Mutating an antibody against a carrier domain-containing protein

The target is a carrier domain-containing protein from a Planctomycetota bacterium: MVSVSQVALMIEEAIQAVPGSVDDSIRLGNLDGWDSMGLVIFIELVKEKAGAELSVHGLRACGSCADVQQLILAADSN

The starting antibody Fv, numbered sequentially along each chain, is: VH: QVQLVQSGAELKKPGSSVKVSCKASGYTFTDGFINWVKQAPGQGLEWIGRIDPGDDNTHYNQDFKDKATLTVDKSTNTAYMELSSLRSEDTAVYYCARNESIYFDDWGQGTLVTVSS VL: DIQMTQSPSTLSASVGDRVTITCKASENIYKFLSWYQQKPGKAPKLLIYGASNLQTGVPSRFSGSGSGTDFTLTISSLQPDDFATYYCGQLYAGTATFGQGTKVEVK

Backbone model:
């Protein structure tokens, strides 16, 4: 399934960050570009790459890449 | 049914400003973004910027950063674009457009702004 | 910013013709491309989202394909209502960009 590192890479891509700038220990609240539009783009990337459908509300509750990973895994198991 | 209804045509003199409105209905106003798009006569579509009505966060095309200001009034479900220091090259039809995901699902009817002396 | 290049700029066609319009993105945008139709004096209208999904109410003679950087809009049998200008567009990169447009006009 998706790893925490893969989540970080997808976040990095969704917000157009410099490669390598989003590590899997970062606090998402400190991340420029992780805003409402960044979340919408991330939702589309996760759907494309992992087949999971997430919501903005669920993602706003996530503080870390690990939280996002758990959200993706929960969406997949259903 | 989603509707975006824009204010009427404007005839302005160079150096003045104009504020175009876009009244949204048929959905929860904070569930999506309002974008503004310029179309000069005979030309294509050029994105100006977007605003998130939920938190007033804005993102601008660099070419319009000093020209356009985007705001919303949540009490009337209305988005606004103000164009400042109008010049003849600002003559265009301006559209508001809504996206919820990464596509422009809904468009206003357009507002012609004509700048002439 | 992601540049979108459409081809051709103008296309002359007759009713019944198969019409093909291409759009090339300067960077990978996966399938995150939309096609819009605009008639004179009217707002653009979403035809296709996610490269190949028809928007509600769009006739089935419209189809889209492609991913990555190369995309195609096809009209299988052109109808009088289809003479219009078509734009590809993307919102994936945050800064939205459109192709320059393809005008489909009567031969």

Nothing here is measured; structures and binding effects alike are computational predictions.

The first mutant puts valine in place of heavy Glu100, threonine in place of heavy Ser101 and tryptophan in place of heavy Ile102, all in CDR-H3. The glutamate grazes target Val40, the serine hydrogen-bonds to target Glu44, and the isoleucine rests against target Ile41 and Glu44. Is predicted binding stronger or weaker? Much weaker, so the starting design remains the parent. No reliable pose emerges. Tryptophan may be too bulky for this helical surface, though any of the three could be responsible.

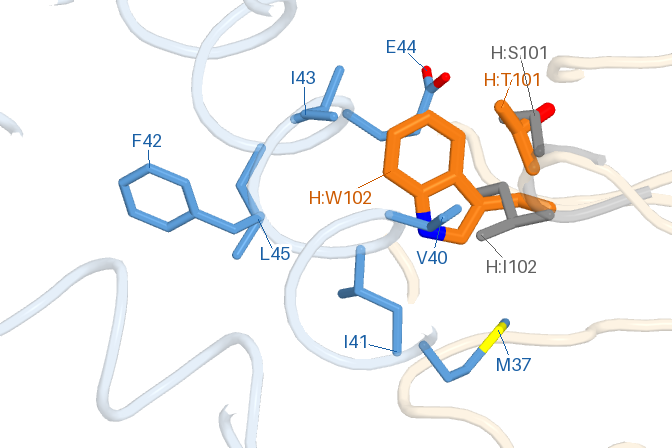
Heavy Trp102 and Thr101 overlaid on the parent's pose near target Ile41 and Glu44, with old side chains gray, new ones orange and target residues blue. The close-ups each come from a single predicted structure, whose polar contacts are dashed; some don't hold up in repeat predictions, and the text doesn't count them.

Next come tyrosine in place of heavy Phe33, glycine in place of light Ala93 and alanine in place of light Gly94. Phe33, in CDR-H1, contacts target Ser36 and Met37; Ala93 brushes target Gln16, and Gly94 has no steady partner. Does computed binding increase, decrease or hold? It decreases, and the parent stays. The tyrosine adds a hydrogen bond to target Ser36's backbone, but light Phe32 loses target Glu48, and light Tyr92 trades its bond to target Glu13's side chain for backbone-mediated ones. That rearrangement may outweigh the gain.

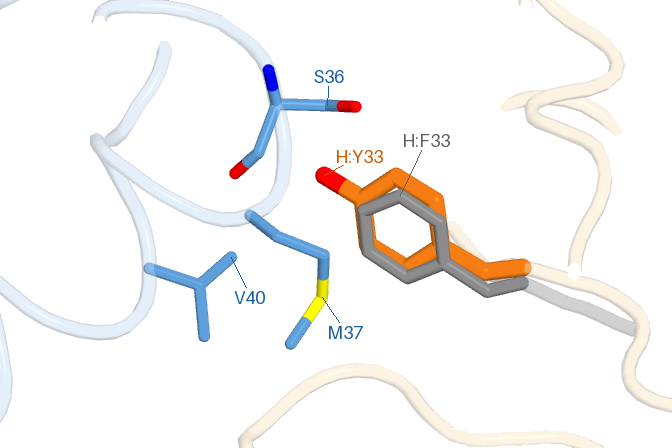
Tyrosine in place of heavy Phe33, with target Ser36, Met37 and Val40.

Suppose phenylalanine stands in place of both heavy Glu100, which skims target Val40, and heavy Ile102, which contacts target Ile41 and Glu44. Does that affect modelled binding at all? Yes, it weakens it greatly, and both mutations are dropped. The pose is uncertain, but two rings could crowd the loop.

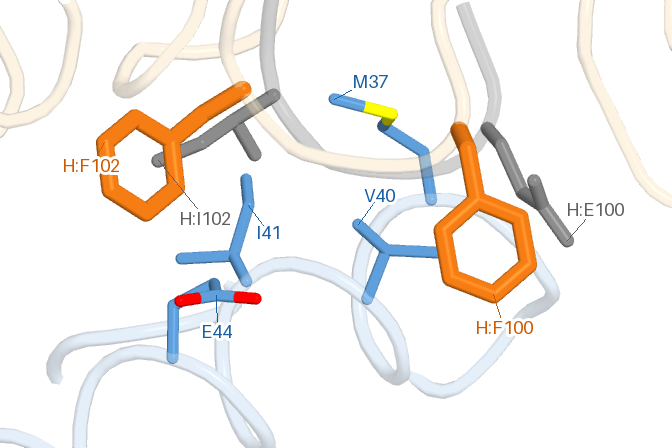
Heavy Phe100 and Phe102, with target Val40, Ile41 and Glu44.

Now take methionine in place of heavy Ser101, the partner of target Glu44, and arginine in place of light Tyr30. This CDR-L1 tyrosine hydrogen-bonds to target Glu13 and Lys49 and lies against target Leu45 and Glu48. Is a gain in affinity predicted? No, affinity falls, and the parent stands. Arginine forms salt bridges with target Glu13 and Glu48 but approaches the positive Lys49, while methionine contacts target Ile43 and Glu44 without hydrogen bonding. Repulsion and lost hydrogen bonds plausibly outweigh the bridges.

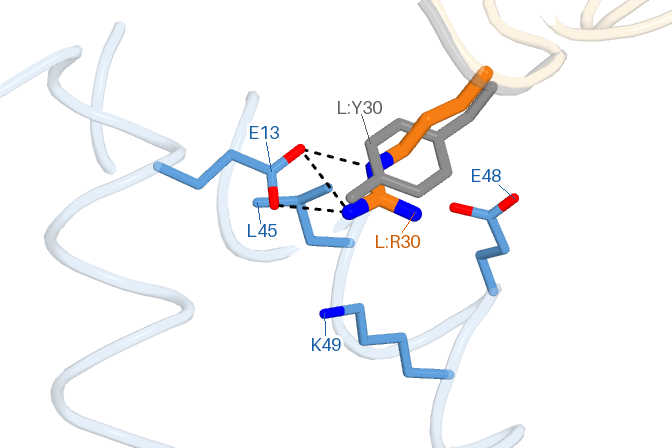
Arginine in place of light Tyr30, with target Glu13, Leu45, Glu48 and Lys49.

Heavy Phe33 and Arg50 both touch target Met37, while heavy Asn57 just reaches target Asp35. With tryptophan, lysine and histidine in their respective places, is expected binding stronger or weaker? Far weaker, so none is kept. Without a dependable pose, the contacts offer no explanation.

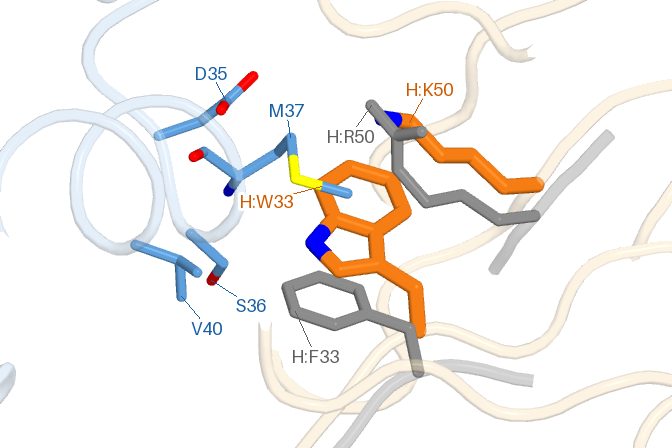
Heavy Trp33 and Lys50, with target Asp35, Ser36 and Met37.

Consider serine in place of heavy Arg50, beside target Met37, and glutamate in place of both light Tyr92 and Gly94. Tyr92 bonds to target Glu13 and touches target Ile41; Gly94 is unengaged. Is predicted binding increased, decreased or unchanged? Sharply decreased, and the mutant is discarded. No convincing pose forms, perhaps because target Glu13 and Asp35 repel the added acids.

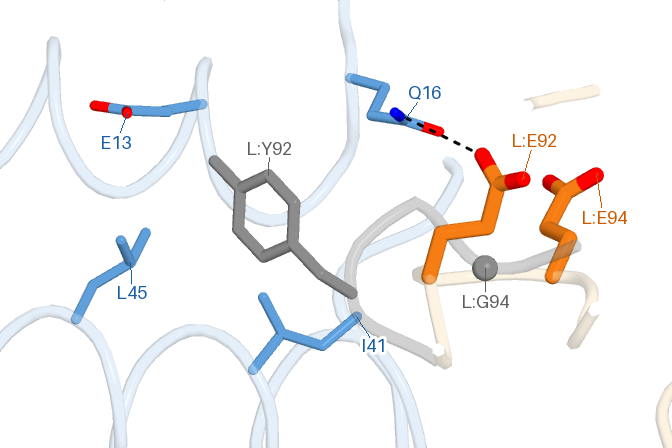
Light Glu92 and Glu94, with target Glu13, Gln16 and Ile41.

Another mutant has tyrosine in place of heavy Phe33, glycine in place of heavy Asp56 and phenylalanine in place of heavy Ile102. Asp56 makes no lasting contact, whereas the others cover target Ser36, Met37, Ile41 and Glu44. Does computed binding respond? Yes, it weakens severely, leaving the parent in place. The pose is unreliable, though a ring at heavy position 102 is again a suspect.

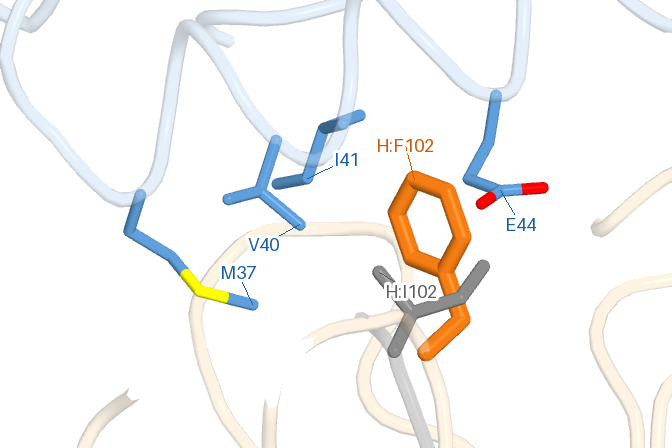
Heavy Phe102 overlaid on the parent's pose, with target Val40, Ile41 and Glu44.

Try tyrosine in place of both heavy Asp52 and Ile102, with valine in place of heavy Asn99. Asp52, in CDR-H2, hydrogen-bonds to target Ser36, Asn99 grazes target Met37, and Ile102 meets target Ile41 and Glu44. Does modelled affinity improve? No, it drops steeply, and nothing carries forward. With no trustworthy pose, added bulk and a lost hydrogen bond are only guesses at the cause.

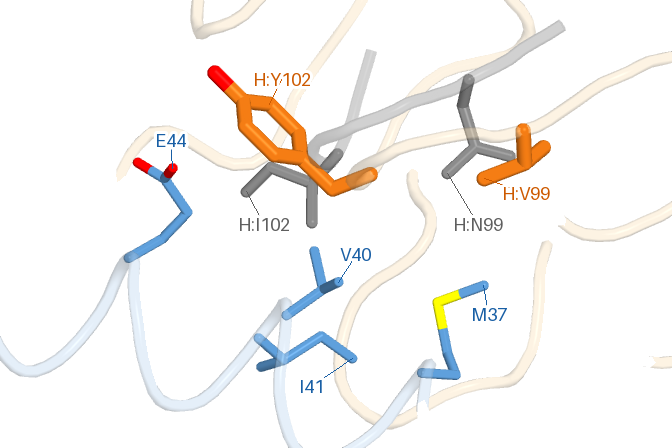
Heavy Tyr102 and Val99, with target Met37, Ile41 and Glu44.

Then comes leucine in place of heavy Asp52, the partner of target Ser36, with isoleucine in place of light Phe32, which lies across target Glu44, Leu45 and Glu48. Is the prediction stronger or weaker binding? Much weaker, so the parent continues. The pose is unresolved, but leucine cannot make aspartate's side-chain hydrogen bond, and branched isoleucine may fit the helix poorly.

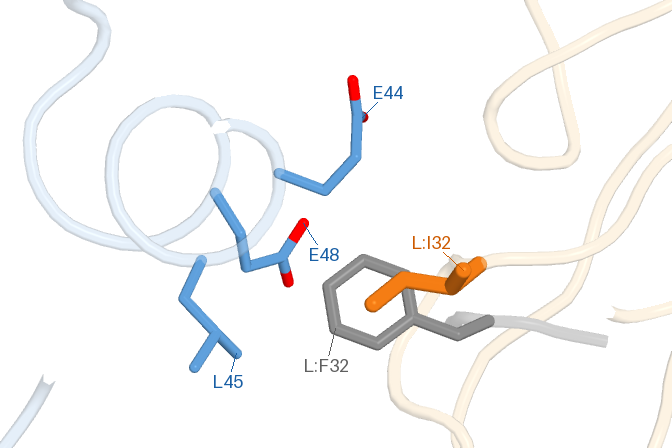
Isoleucine in place of light Phe32, with target Glu44, Leu45 and Glu48.

Put glutamate in place of heavy Ser101, phenylalanine in place of heavy Ile102 and alanine in place of light Leu91. Both heavy residues engage target Glu44, while the leucine brushes target Met37 and Ile41. Does expected binding rise, fall or stay level? It falls a long way, and these mutations are set aside. No pose is secure; an acid beside target Glu44 and the recurring ring are both plausible causes.

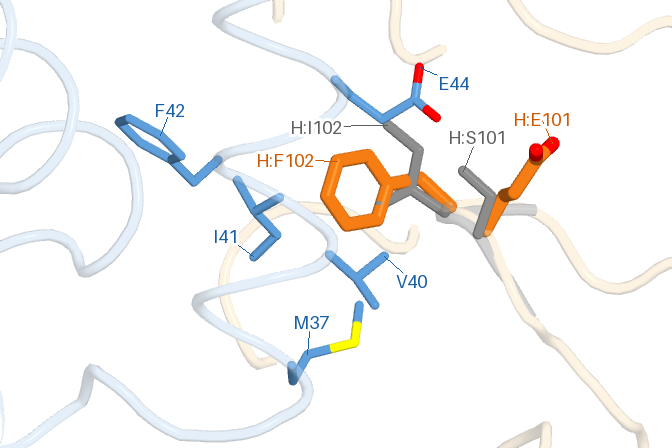
Heavy Phe102 and Glu101 overlaid on the parent's pose, with target Ile41 and Glu44.

In CDR-L3, light Ala93 only skims target Gln16, and light Gly94 holds nothing steadily. Do serine in place of Ala93 and arginine in place of Gly94 do anything to predicted binding? Yes, they strengthen it, and this mutant becomes the parent. Arginine forms a salt bridge with target Asp35, hydrogen-bonds to target Gly33's backbone and leans on target Ile41, while light Leu91 settles against target Met37. Serine still only skims Gln16, so arginine's reach to the acidic loop is the likelier explanation, although neither mutation is tested alone.

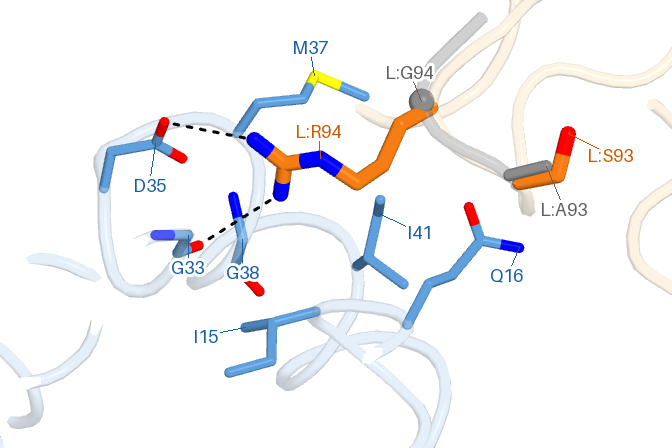
Light Arg94 and Ser93, with target Gln16, Gly33, Asp35 and Ile41.

On this parent, take methionine in place of light Leu91, which contacts target Met37, and tryptophan in place of light Arg94, which holds target Gly33 and Asp35. Is this a computed gain in affinity? No, it is a loss, and both originals stay. Methionine keeps the Met37 contact. Tryptophan bonds to target Ala14's backbone and spreads over a patch including target Ile15, Met37 and Ile41, yet that apparently fails to replace the salt bridge.

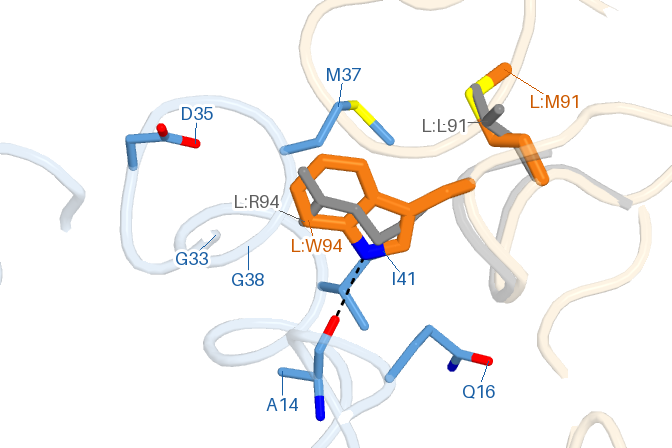
Light Trp94 and Met91, with target Ala14, Asp35, Met37 and Ile41.

Now consider isoleucine in place of heavy Phe33, glutamate in place of heavy Ser101 and asparagine in place of light Arg94. Phe33 here touches target Ser36, Met37 and Val40, Ser101 bonds to target Glu44, and Arg94 pairs with target Asp35. Is modelled binding stronger or weaker? Far weaker, so the parent is retained. Isoleucine loses Val40, glutamate sits near the like-charged Glu44, and asparagine merely grazes target Ile15 and Gln16. Adding repulsion while removing a salt bridge probably accounts for much of this.

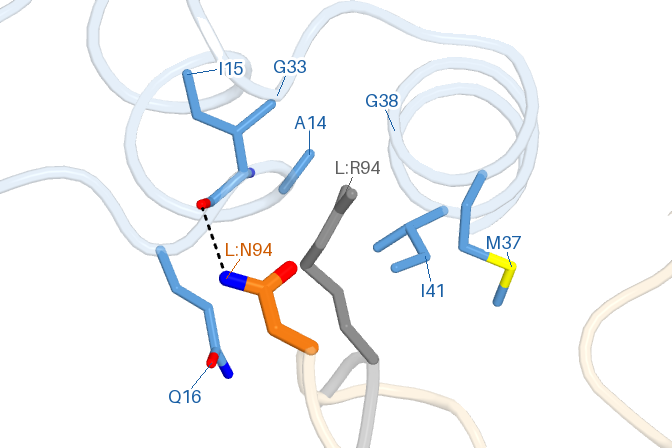
Asparagine in place of light Arg94, with target Ile15, Gln16 and Gly33.

Take proline in place of heavy Phe33, valine in place of heavy Arg50 and methionine in place of light Phe32. The heavy pair share target Met37, and Phe32 spans target Glu44, Leu45 and Glu48. Is predicted binding increased, decreased or unchanged? Increased, making this the parent. Proline touches only target Ser36, valine keeps Met37, and methionine keeps Glu44 and Leu45. Heavy Asp52, heavy Ile102 and light Tyr92 gain packing against target Ser36, Val40 and Glu13 respectively, although Tyr92 leaves target Ile41 and light Tyr30 loses its bond to target Lys49. Slimmer side chains may let their neighbours seat better, but no single mutation can take the credit.

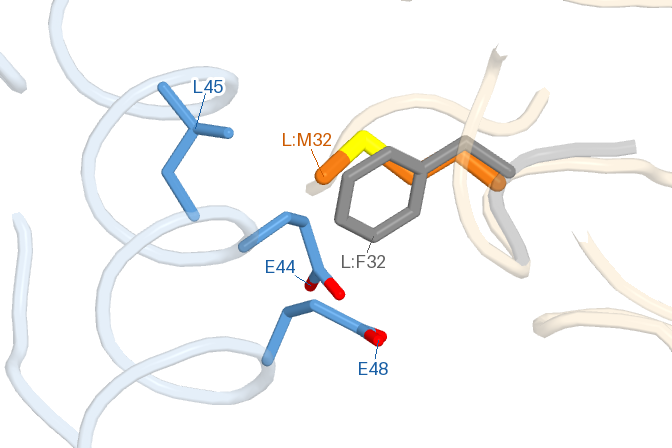
Methionine in place of light Phe32, with target Glu44, Leu45 and Glu48.

Heavy Asn57 still brushes target Asp35, and heavy Ser101 still bonds to target Glu44. Do histidine in place of Asn57 and leucine in place of Ser101 alter computed binding? Yes, they weaken it greatly, and neither is kept. Histidine likewise brushes Asp35, while leucine scarcely reaches target Val40, Ile43 and Glu44. The missing hydrogen bond is the likeliest cause.

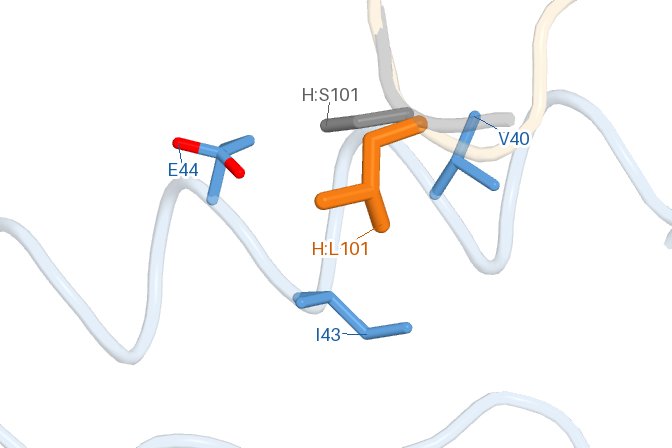
Leucine in place of heavy Ser101, with target Val40, Ile43 and Glu44.

The best design, predicted to bind far better than the start, carries heavy Pro33 and Val50 with light Met32, Ser93 and Arg94: VH: QVQLVQSGAELKKPGSSVKVSCKASGYTFTDGPINWVKQAPGQGLEWIGVIDPGDDNTHYNQDFKDKATLTVDKSTNTAYMELSSLRSEDTAVYYCARNESIYFDDWGQGTLVTVSS VL: DIQMTQSPSTLSASVGDRVTITCKASENIYKMLSWYQQKPGKAPKLLIYGASNLQTGVPSRFSGSGSGTDFTLTISSLQPDDFATYYCGQLYSRTATFGQGTKVEVK

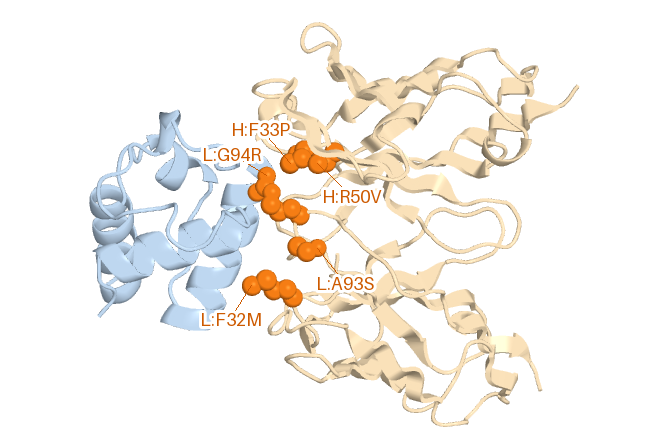
The final complex, with the target pale blue, the binder pale orange and side chains differing from the start as orange spheres.

So what does this target want? The predictions favor a long, positive side chain at light position 94 for target Asp35, serine at heavy 101 for target Glu44, and aspartate at heavy 52 for target Ser36. They retain tyrosines at light 30 and 92, both bonding to target Glu13. Around these they favor moderately sized nonpolar residues: heavy Ile102 on target Val40 and Ile41, heavy Val50 and light Leu91 on target Met37, heavy Pro33 on target Ser36, and light Met32 on target Leu45.

They disfavor aromatic rings at heavy 102, added acids facing the target's acids, and giving up the polar bonds at heavy 101 or light 94 for hydrophobic bulk. Because every mutant combines mutations, each preference remains an inference.